Minibinder variants against ribose 5-phosphate isomerase

The target was ribose 5-phosphate isomerase from Clostridia.

Target sequence: MLKIKGVNKINKYENIIMILCQYYEVNYEEFNKLLKKREKSYLTVLLMKKFRCLNSEGLKEKLGIISNRSLHYKIKIAEEKILINKKFRDEYFELEEKIKENLKNA

Starting binder sequence: MSEAEEKALYLFLRRQLYDFLAKALLQIKAYIKQGVSGDEIREWIEAVEAIALQYPESLREDVEIAMFRFRRRVRDAEAQ

In silico complex, binder last:
């Protein structure tokens, strides 16, 4: 009987969610509530775009949106916020670096 | 220079770049509101790009994405 020797990896989408939970010091349930606030949903969707996770199963449900049109609109707003809002941008850069470092070390 | 020093410099310069890009976007929005022609705004964007490209190669992608978004905004405004 052949045993497959493998490491069960958390997929990239789930890894990003874990990092966000750690950053905000919340569990998954609390994180889902946090995403109902506009600011955190914009930041989350922009990170998911950066790391090519926009098509991840369950993302729209977690964000409380039903269509790709609404998702793309949220992305458009978030992209402007990264340029204009220094507080939002600084938070995004900090999280982007934490995710990059985590993926580099995986 | 150590790896930690290189990362700190990169992050510092990236923040300076984005402060500059933020001001540039606000100016583009003002030009559009004032009715400045798309050709004049695109010439101004070329000057912005020349300045932004003086930042290190490690920030080249950020600059290229920003310039694409600036030009797209002008095109979208012209279509209205």
């Amino acid at each position: 009987m052949l045993k497959i020797k493998g490491v069960n990896k958390i997929n990239k989408y789930e890894n990003i969610i874990m990092i966000l939970c750690q950053y905000y010091e919340v569990n998954y349930e609390e994180f889902n509530k946090l995403l109902k606030k506009r600011e955190k949903s914009y930041l989350t969707v922009l990170l998911m775009k950066k790391f090519r996770c926009l098509n991840s199963e369950g993302l729209k449900e977690k964000l409380g949106i039903i269509s790709n049109r609404s998702l793309h609109y949220k992305i458009k707003i978030a992209e402007e916020k990264i340029l204009i809002n220094k507080k939002f941008r600084d938070e995004y850069f900090e999280l982007e670096e934490k995710i990059k470092e985590n993926l580099k070390n995986a | 220079m150590s790896e930690a020093e290189e990362k700190a410099l990169y992050l510092f310069l990236r923040r300076q770049l984005y402060d500059f890009l933020a001001k540039a976007l606000l100016q583009i929005k003002a030009y559009i509101k004032q009715g400045v022609s798309g050709d004049e705004i695109r010439e101004w964007i070329e000057a912005v790009e020349a300045i932004a490209l003086q930042y290190p190669e490690s920030l080249r992608e950020d600059v290229e994405i920003a310039m694409f978004r600036f030009r797209r905004r002008v095109r979208d405004a012209e279509a209205q």

All structures were predicted, and each outcome came from comparing computed interfaces, not from measurement.

The first variant changed Arg14 to Asp and Ala22 to Leu, and predicted binding went down relative to the starting design, which served as the reference. On the binder's first helix, Arg14 had rested against target Phe93 and formed a salt bridge with Glu96, while Ala22 had grazed target Leu83 and Arg89. The variant could not be placed reliably. An aspartate might be repelled by Glu96, but the effects of the two mutations could not be separated.

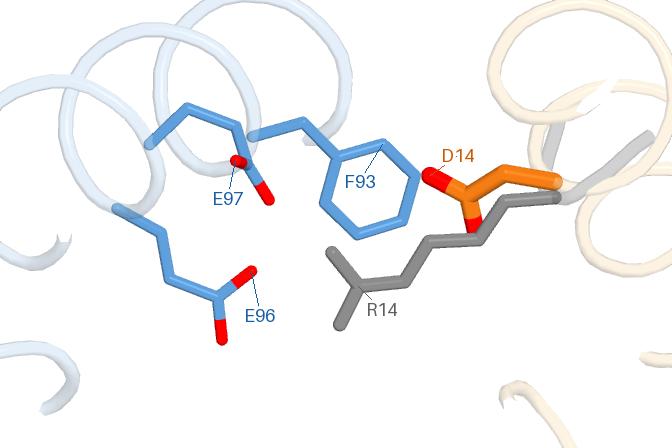
Arg14 to Asp, overlaid on the reference pose, with the old side chain in gray, the new one in orange and target Phe93, Glu96 and Glu97 in blue. Only one of the repeated predictions is pictured each time, with dashes for its possible hydrogen bonds; the discussion ignores those that don't recur across predictions.

Computed against the reference, Arg14 to Tyr with Ala22 to Ile came out negative for binding. No dependable bound arrangement emerged. Tyrosine could in principle lie against target Phe93, but it has no positive charge to offer target Glu96, and the branched isoleucine may have crowded the spot where alanine had sat.

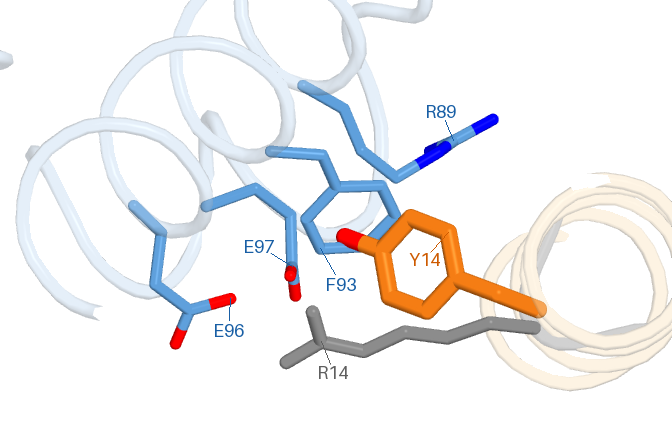
Arg14 to Tyr, overlaid on the reference pose, with target Arg89, Phe93, Glu96 and Glu97.

Changing Leu11 to Arg and Arg14 to His was predicted to hurt binding. Leu11, about a helical turn from Arg14, had leaned on target Glu97. An arginine there would complement the glutamate, whereas the shorter, mostly neutral histidine would probably lose the bridge to target Glu96. The variant's placement was too uncertain to confirm either idea.

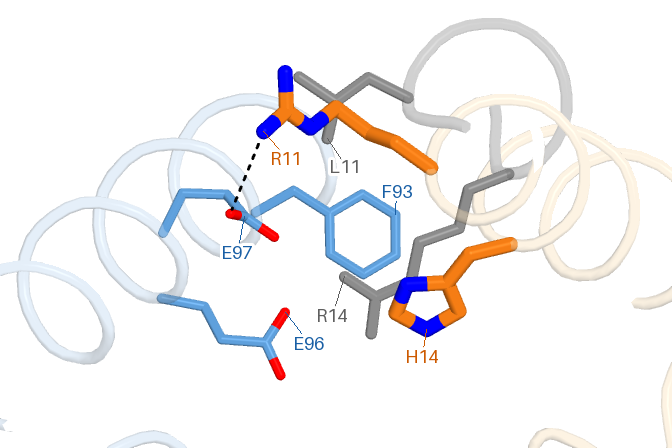
Leu11 to Arg and Arg14 to His, with target Phe93, Glu96 and Glu97.

With Leu11 mutated to Lys and Arg14 to Met, the binder was expected to hold the target less strongly. Methionine retains a long side chain that might cover target Phe93, and lysine puts a positive charge one turn earlier. That combination apparently did not replace the original pair, although there was no trustworthy pose to show why.

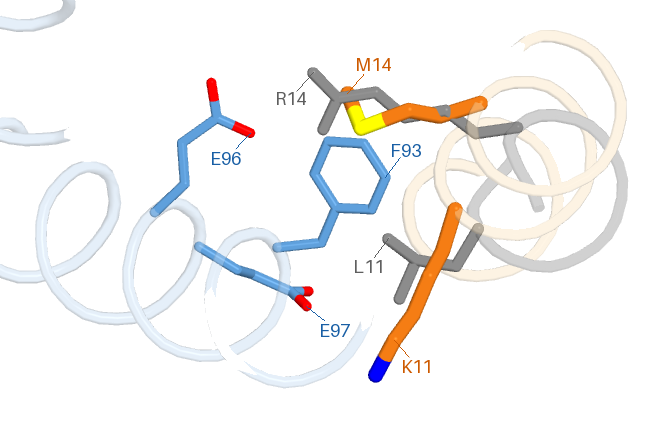
Leu11 to Lys and Arg14 to Met, with target Phe93, Glu96 and Glu97.

The variant carrying Leu25 to Arg and Lys29 to Asn performed worse than the reference in the prediction. Farther along the first helix, Leu25 had made hydrophobic contact with target Leu83, and Lys29 had paired with target Glu80. The new contacts were unresolved. Placing a charge against a leucine and removing one beside a glutamate could each have contributed.

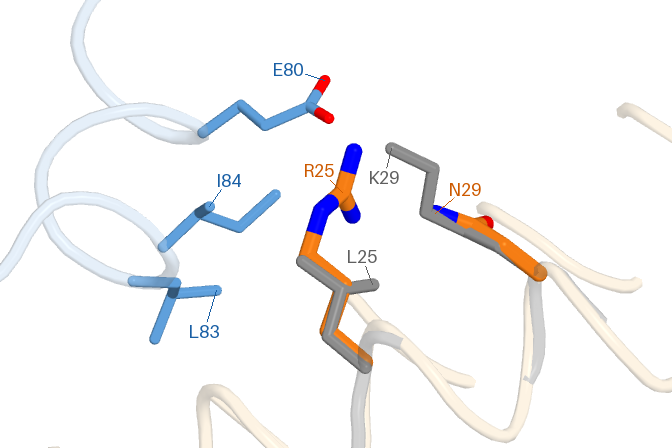
Leu25 to Arg and Lys29 to Asn, overlaid on the reference pose, with target Glu80, Leu83 and Ile84.

For Leu21 to Asp together with Leu25 to Pro, modelled binding went down. Both leucines had faced target Leu83, Leu21 only lightly, and the variant had no clear position on the target. Aspartate is costly to bury against a nonpolar side chain, and proline interrupts a helix's backbone hydrogen bonds, so either may have spoiled this patch.

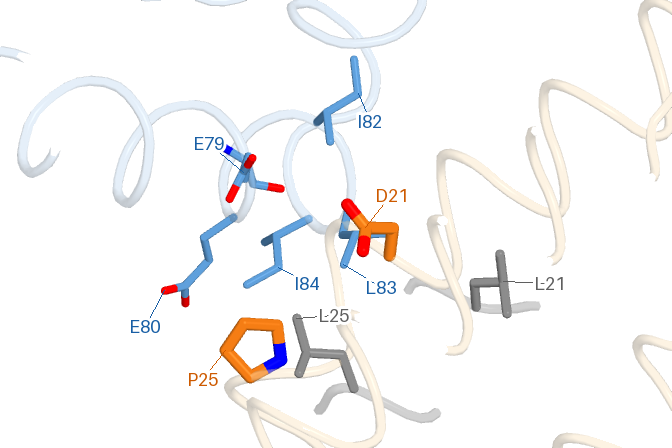
Leu21 to Asp and Leu25 to Pro, overlaid on the reference pose, with target Glu79, Glu80, Ile82, Leu83 and Ile84.

The computed effect of Lys7 to Tyr with Phe70 to Tyr was negative for binding. Lys7 had just reached target Glu97 and Glu101, and Phe70, on the binder's third helix, had brushed target Leu83. Losing a charge near the acids or adding a hydroxyl near the leucine might have mattered, but such faint contacts and an uncertain new pose left the cause open.

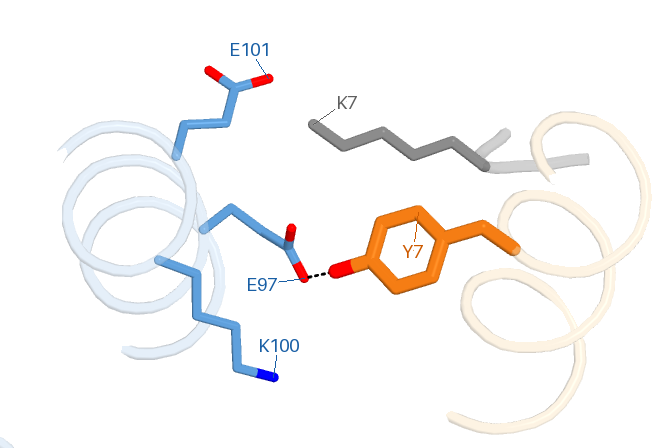
Lys7 to Tyr, with target Glu97, Lys100 and Glu101.

The single mutation Ala22 to Met hurt predicted binding. Where alanine had skimmed target Leu83 and Arg89, methionine gave no reliable fit. This suggested that there was little room for a long side chain at position 22, a reading consistent with the earlier variants containing leucine or isoleucine there.

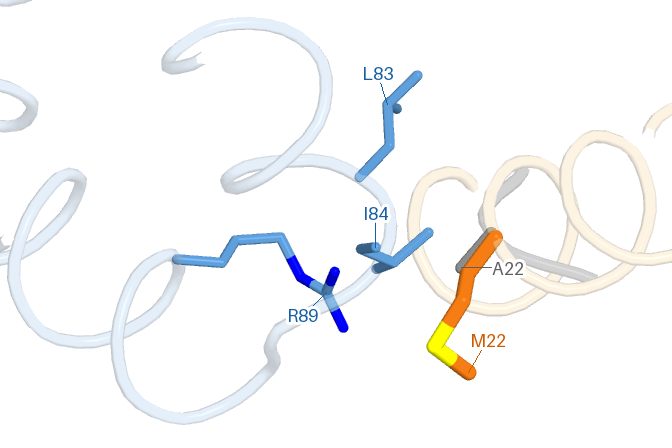
Ala22 to Met, with target Leu83, Ile84 and Arg89.

A binder with Leu11 changed to Asn and Arg14 to His was predicted to bind less strongly. Its contacts could not be assigned, but the mutations plausibly weakened the packing against target Glu97 and removed the salt bridge to target Glu96. As before, Arg14 was replaced alongside another residue, so its share of the loss was unknown.

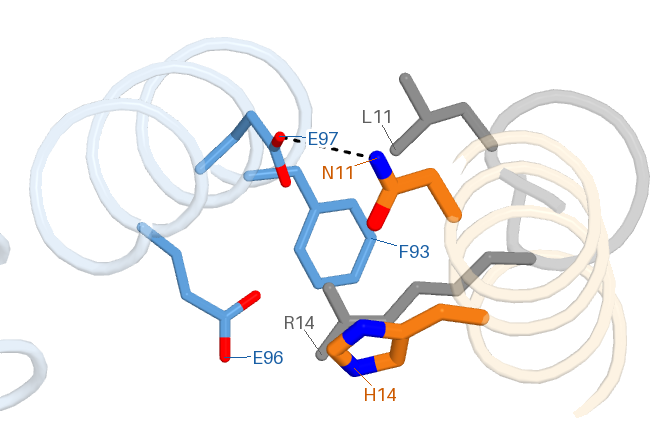
Leu11 to Asn and Arg14 to His, with target Phe93, Glu96 and Glu97.

The Ala22 to Gly form performed better than the reference when modelled against the target. Its light contacts shifted from target Leu83 and Arg89 to Leu83 and Ile84. Glycine usually costs some helix stability, but removing the methyl group may have let the binder's helix approach more closely, which would also fit the results with larger residues. This variant became the reference.

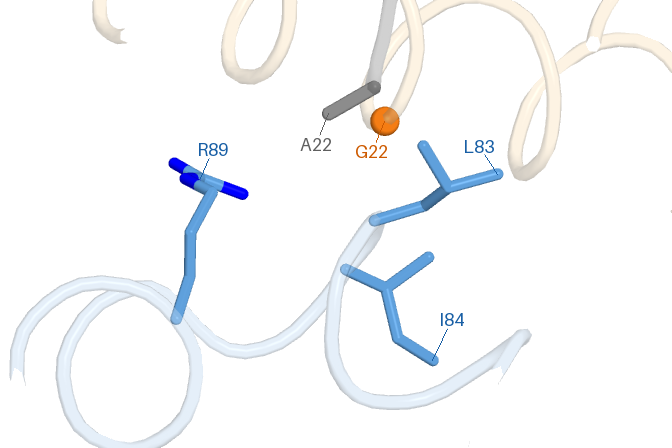
Ala22 to Gly, with target Leu83, Ile84 and Arg89.

When Lys7 was mutated to Tyr and Arg14 to Ile, predicted binding fell sharply. In the Gly22 reference, Lys7 had formed salt bridges with target Glu97 and Glu101, and Arg14 had bridged to target Glu96 and Glu97 while lying on Phe93. The variant lacked a credible pose, probably because neither replacement could pair with this acidic stretch.

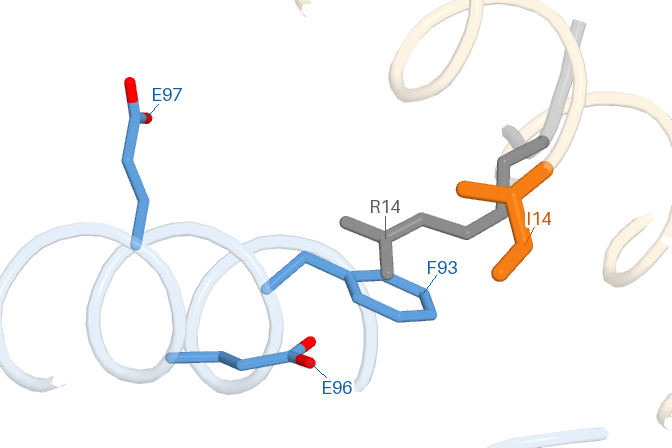
Arg14 to Ile, with target Phe93, Glu96 and Glu97.

Computed against the reference, Ala4 to Glu was essentially flat for binding. Position 4, near the start of the first helix, made no lasting contact with the target as either residue, so the added charge presumably had little to act on. The mutation was not kept.

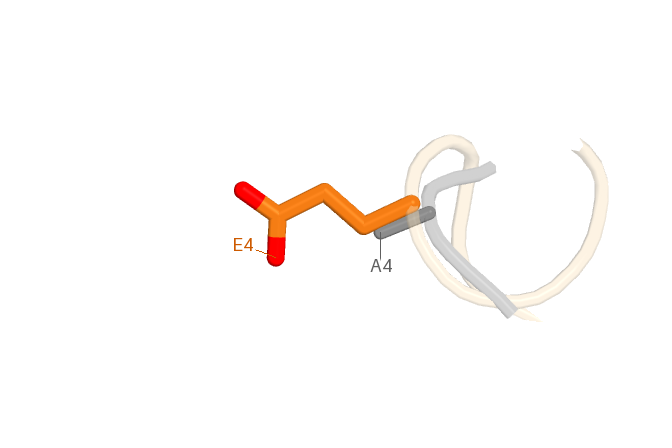
Ala4 to Glu, with no target residue near enough to be drawn.

Changing Trp44 to Phe and Ile65 to Phe helped predicted binding greatly. On the third helix, Ile65 had made no stable contact, whereas Phe65 lay against target Glu79, Ile82 and Leu83. Binder Arg69 also gained a hydrogen bond to the backbone of target Lys76 and was no longer near the like charge of target Lys49. Position 44, on the second helix, stayed out of the interface. The larger ring at 65 was therefore the likelier cause, though it was not tested alone. Both mutations entered the reference.

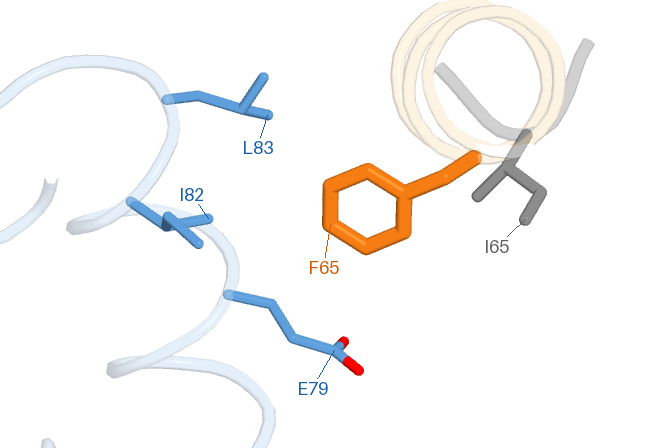
Ile65 to Phe, with target Glu79, Ile82 and Leu83.

With Lys29 mutated to Tyr, the binder was expected to bind more strongly. The salt bridge to target Glu80 gave way to a hydrogen bond, and the ring settled against target Glu80 and Ile84. Binder Leu25 and Arg72 gained packing with target Glu80 and Lys76, respectively. Meanwhile, binder Tyr18 lost contact with target Ile82, and Arg69 gave up its backbone hydrogen bond and again lay near target Lys49. The added packing seemed to outweigh these losses, and Tyr29 was carried forward.

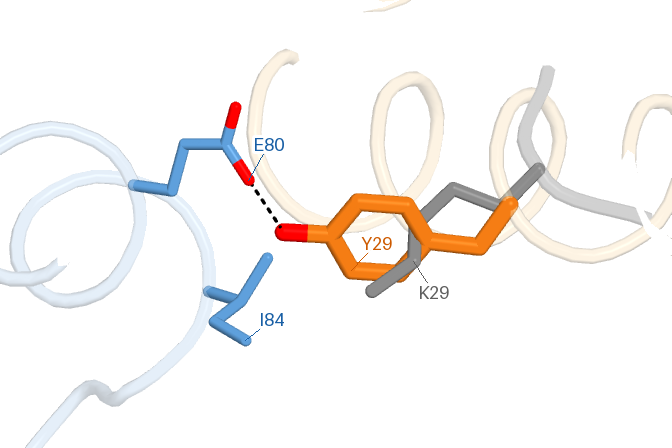
Lys29 to Tyr, with target Glu80 and Ile84.

The variant combining Leu11 to Arg and Arg69 to Val outperformed the reference in the prediction. Leu11 had no persistent contact by this stage, while Arg11 reached target Glu97 in a salt bridge, although binder Lys7 lost its own bridge to that residue. Val69 traded the arginine's packing and salt bridge with target Glu79 for packing against Glu80 and Leu83, and removed a positive charge from beside target Lys49. Either mutation could have supplied the gain, and both were kept. The result hinted that the earlier loss with Arg11 had owed more to His14, though the background differed.

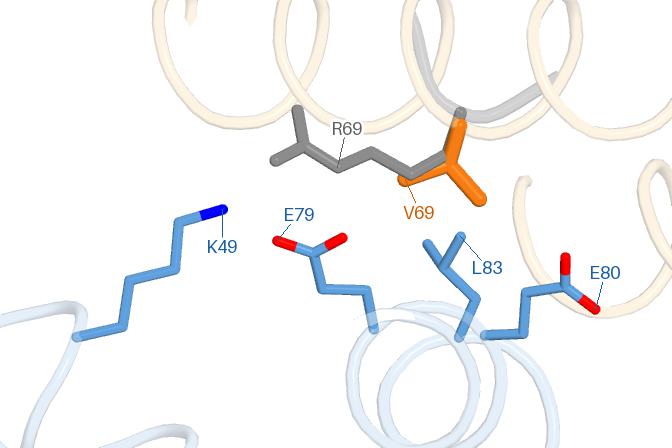
Arg69 to Val, with target Lys49, Glu79, Glu80 and Leu83.

For Arg15 to Pro with Glu43 to Lys, modelled binding stayed about level. Arg15 had bridged to target Asp90 and rested on Phe93, and proline maintained neither contact. Position 43, on the second helix, had no regular target partner before or after. The contacts did not explain why this loss, with a proline inside a helix, cost so little. The reference was unchanged.

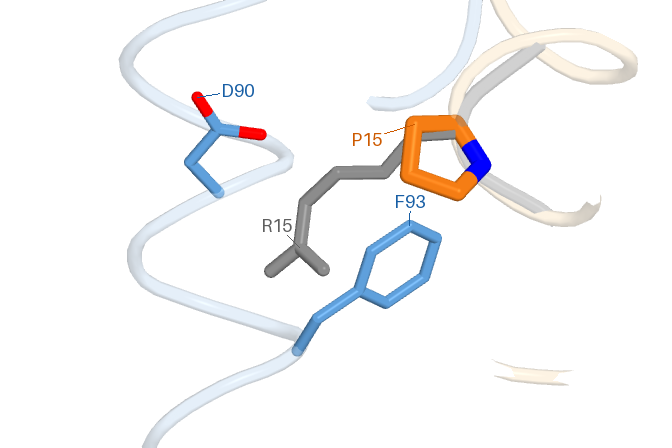
Arg15 to Pro, with target Asp90 and Phe93.

The computed outcome of Gln16 to Glu with Ala47 to Gly was roughly neutral for binding. Neither position, on the first and second helices respectively, engaged the target consistently in either form, which probably accounted for the result. Neither mutation was retained.

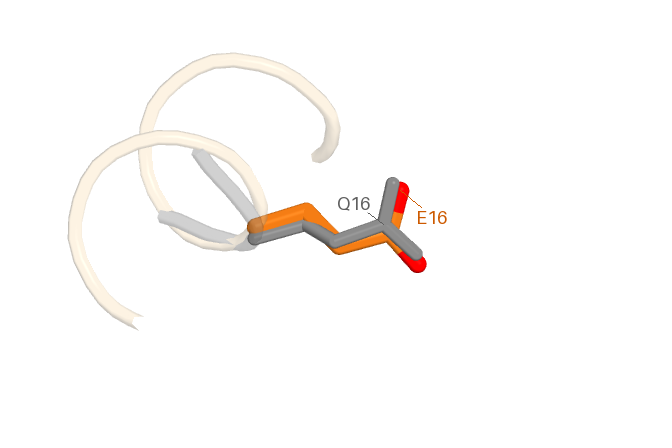
Gln16 to Glu, with no target residue near enough to be drawn.

Changing Arg15 to Trp and Tyr29 to Arg made little difference to predicted binding. Trp15 lay against target Asp90 and Phe93 without the former salt bridge, while Arg29 replaced the tyrosine's hydrogen bond and packing at target Glu80 with a salt bridge. Binder Arg73 also gained packing on Glu80. The exchanges may have offset each other or may both have been minor, and the reference stood.

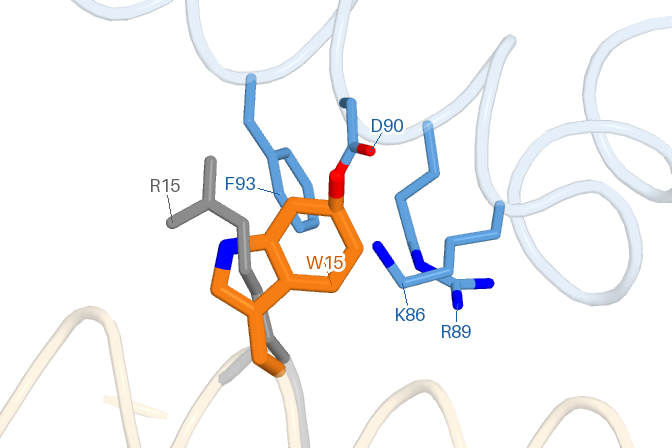
Arg15 to Trp, with target Lys86, Arg89, Asp90 and Phe93.

The best design overall carried Leu11 to Arg, Ala22 to Gly, Lys29 to Tyr, Trp44 to Phe, Ile65 to Phe and Arg69 to Val. It ranked far above the start in predicted binding, and its interface was modelled with confidence.

Final binder sequence: MSEAEEKALYRFLRRQLYDFLGKALLQIYAYIKQGVSGDEIREFIEAVEAIALQYPESLREDVEFAMFVFRRRVRDAEAQ

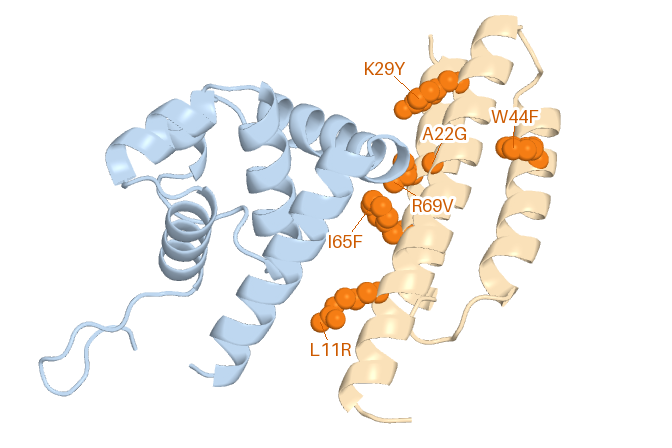
The final complex, with the target in pale blue, the binder in pale orange and the side chains that differ from the start as orange spheres.

The predictions favored a binder whose first and third helices surrounded target Leu83 with nonpolar and aromatic side chains, here Tyr18, Leu21, Leu25, Phe65 and Val69, with Leu25 and Leu26 covering target Ile84. Binder position 22 did best as glycine, which made a backbone-to-backbone hydrogen bond with Leu83 in the final model. At position 29, tyrosine was preferred to lysine and offered target Glu80 both packing and a hydrogen bond.

Around that center, the favored design matched the target's charges. Binder Arg11 and Arg14 paired with target Glu97 and Glu96, with Arg14 and Tyr18 also covering target Phe93. Binder Asp19, Arg72, Arg73 and Asp76 paired with target Arg89, Glu79, Glu80 and Lys76, respectively, though these positions were never varied. Binder Arg15 bridged to target Asp90 but appeared replaceable, and variants confined to positions outside the interface changed little. The predictions argued against bulk at position 22 and, on the evidence of paired mutations only, against giving up Arg14, putting tyrosine in place of Lys7, or bringing charge or proline into the leucine patch at positions 21 and 25.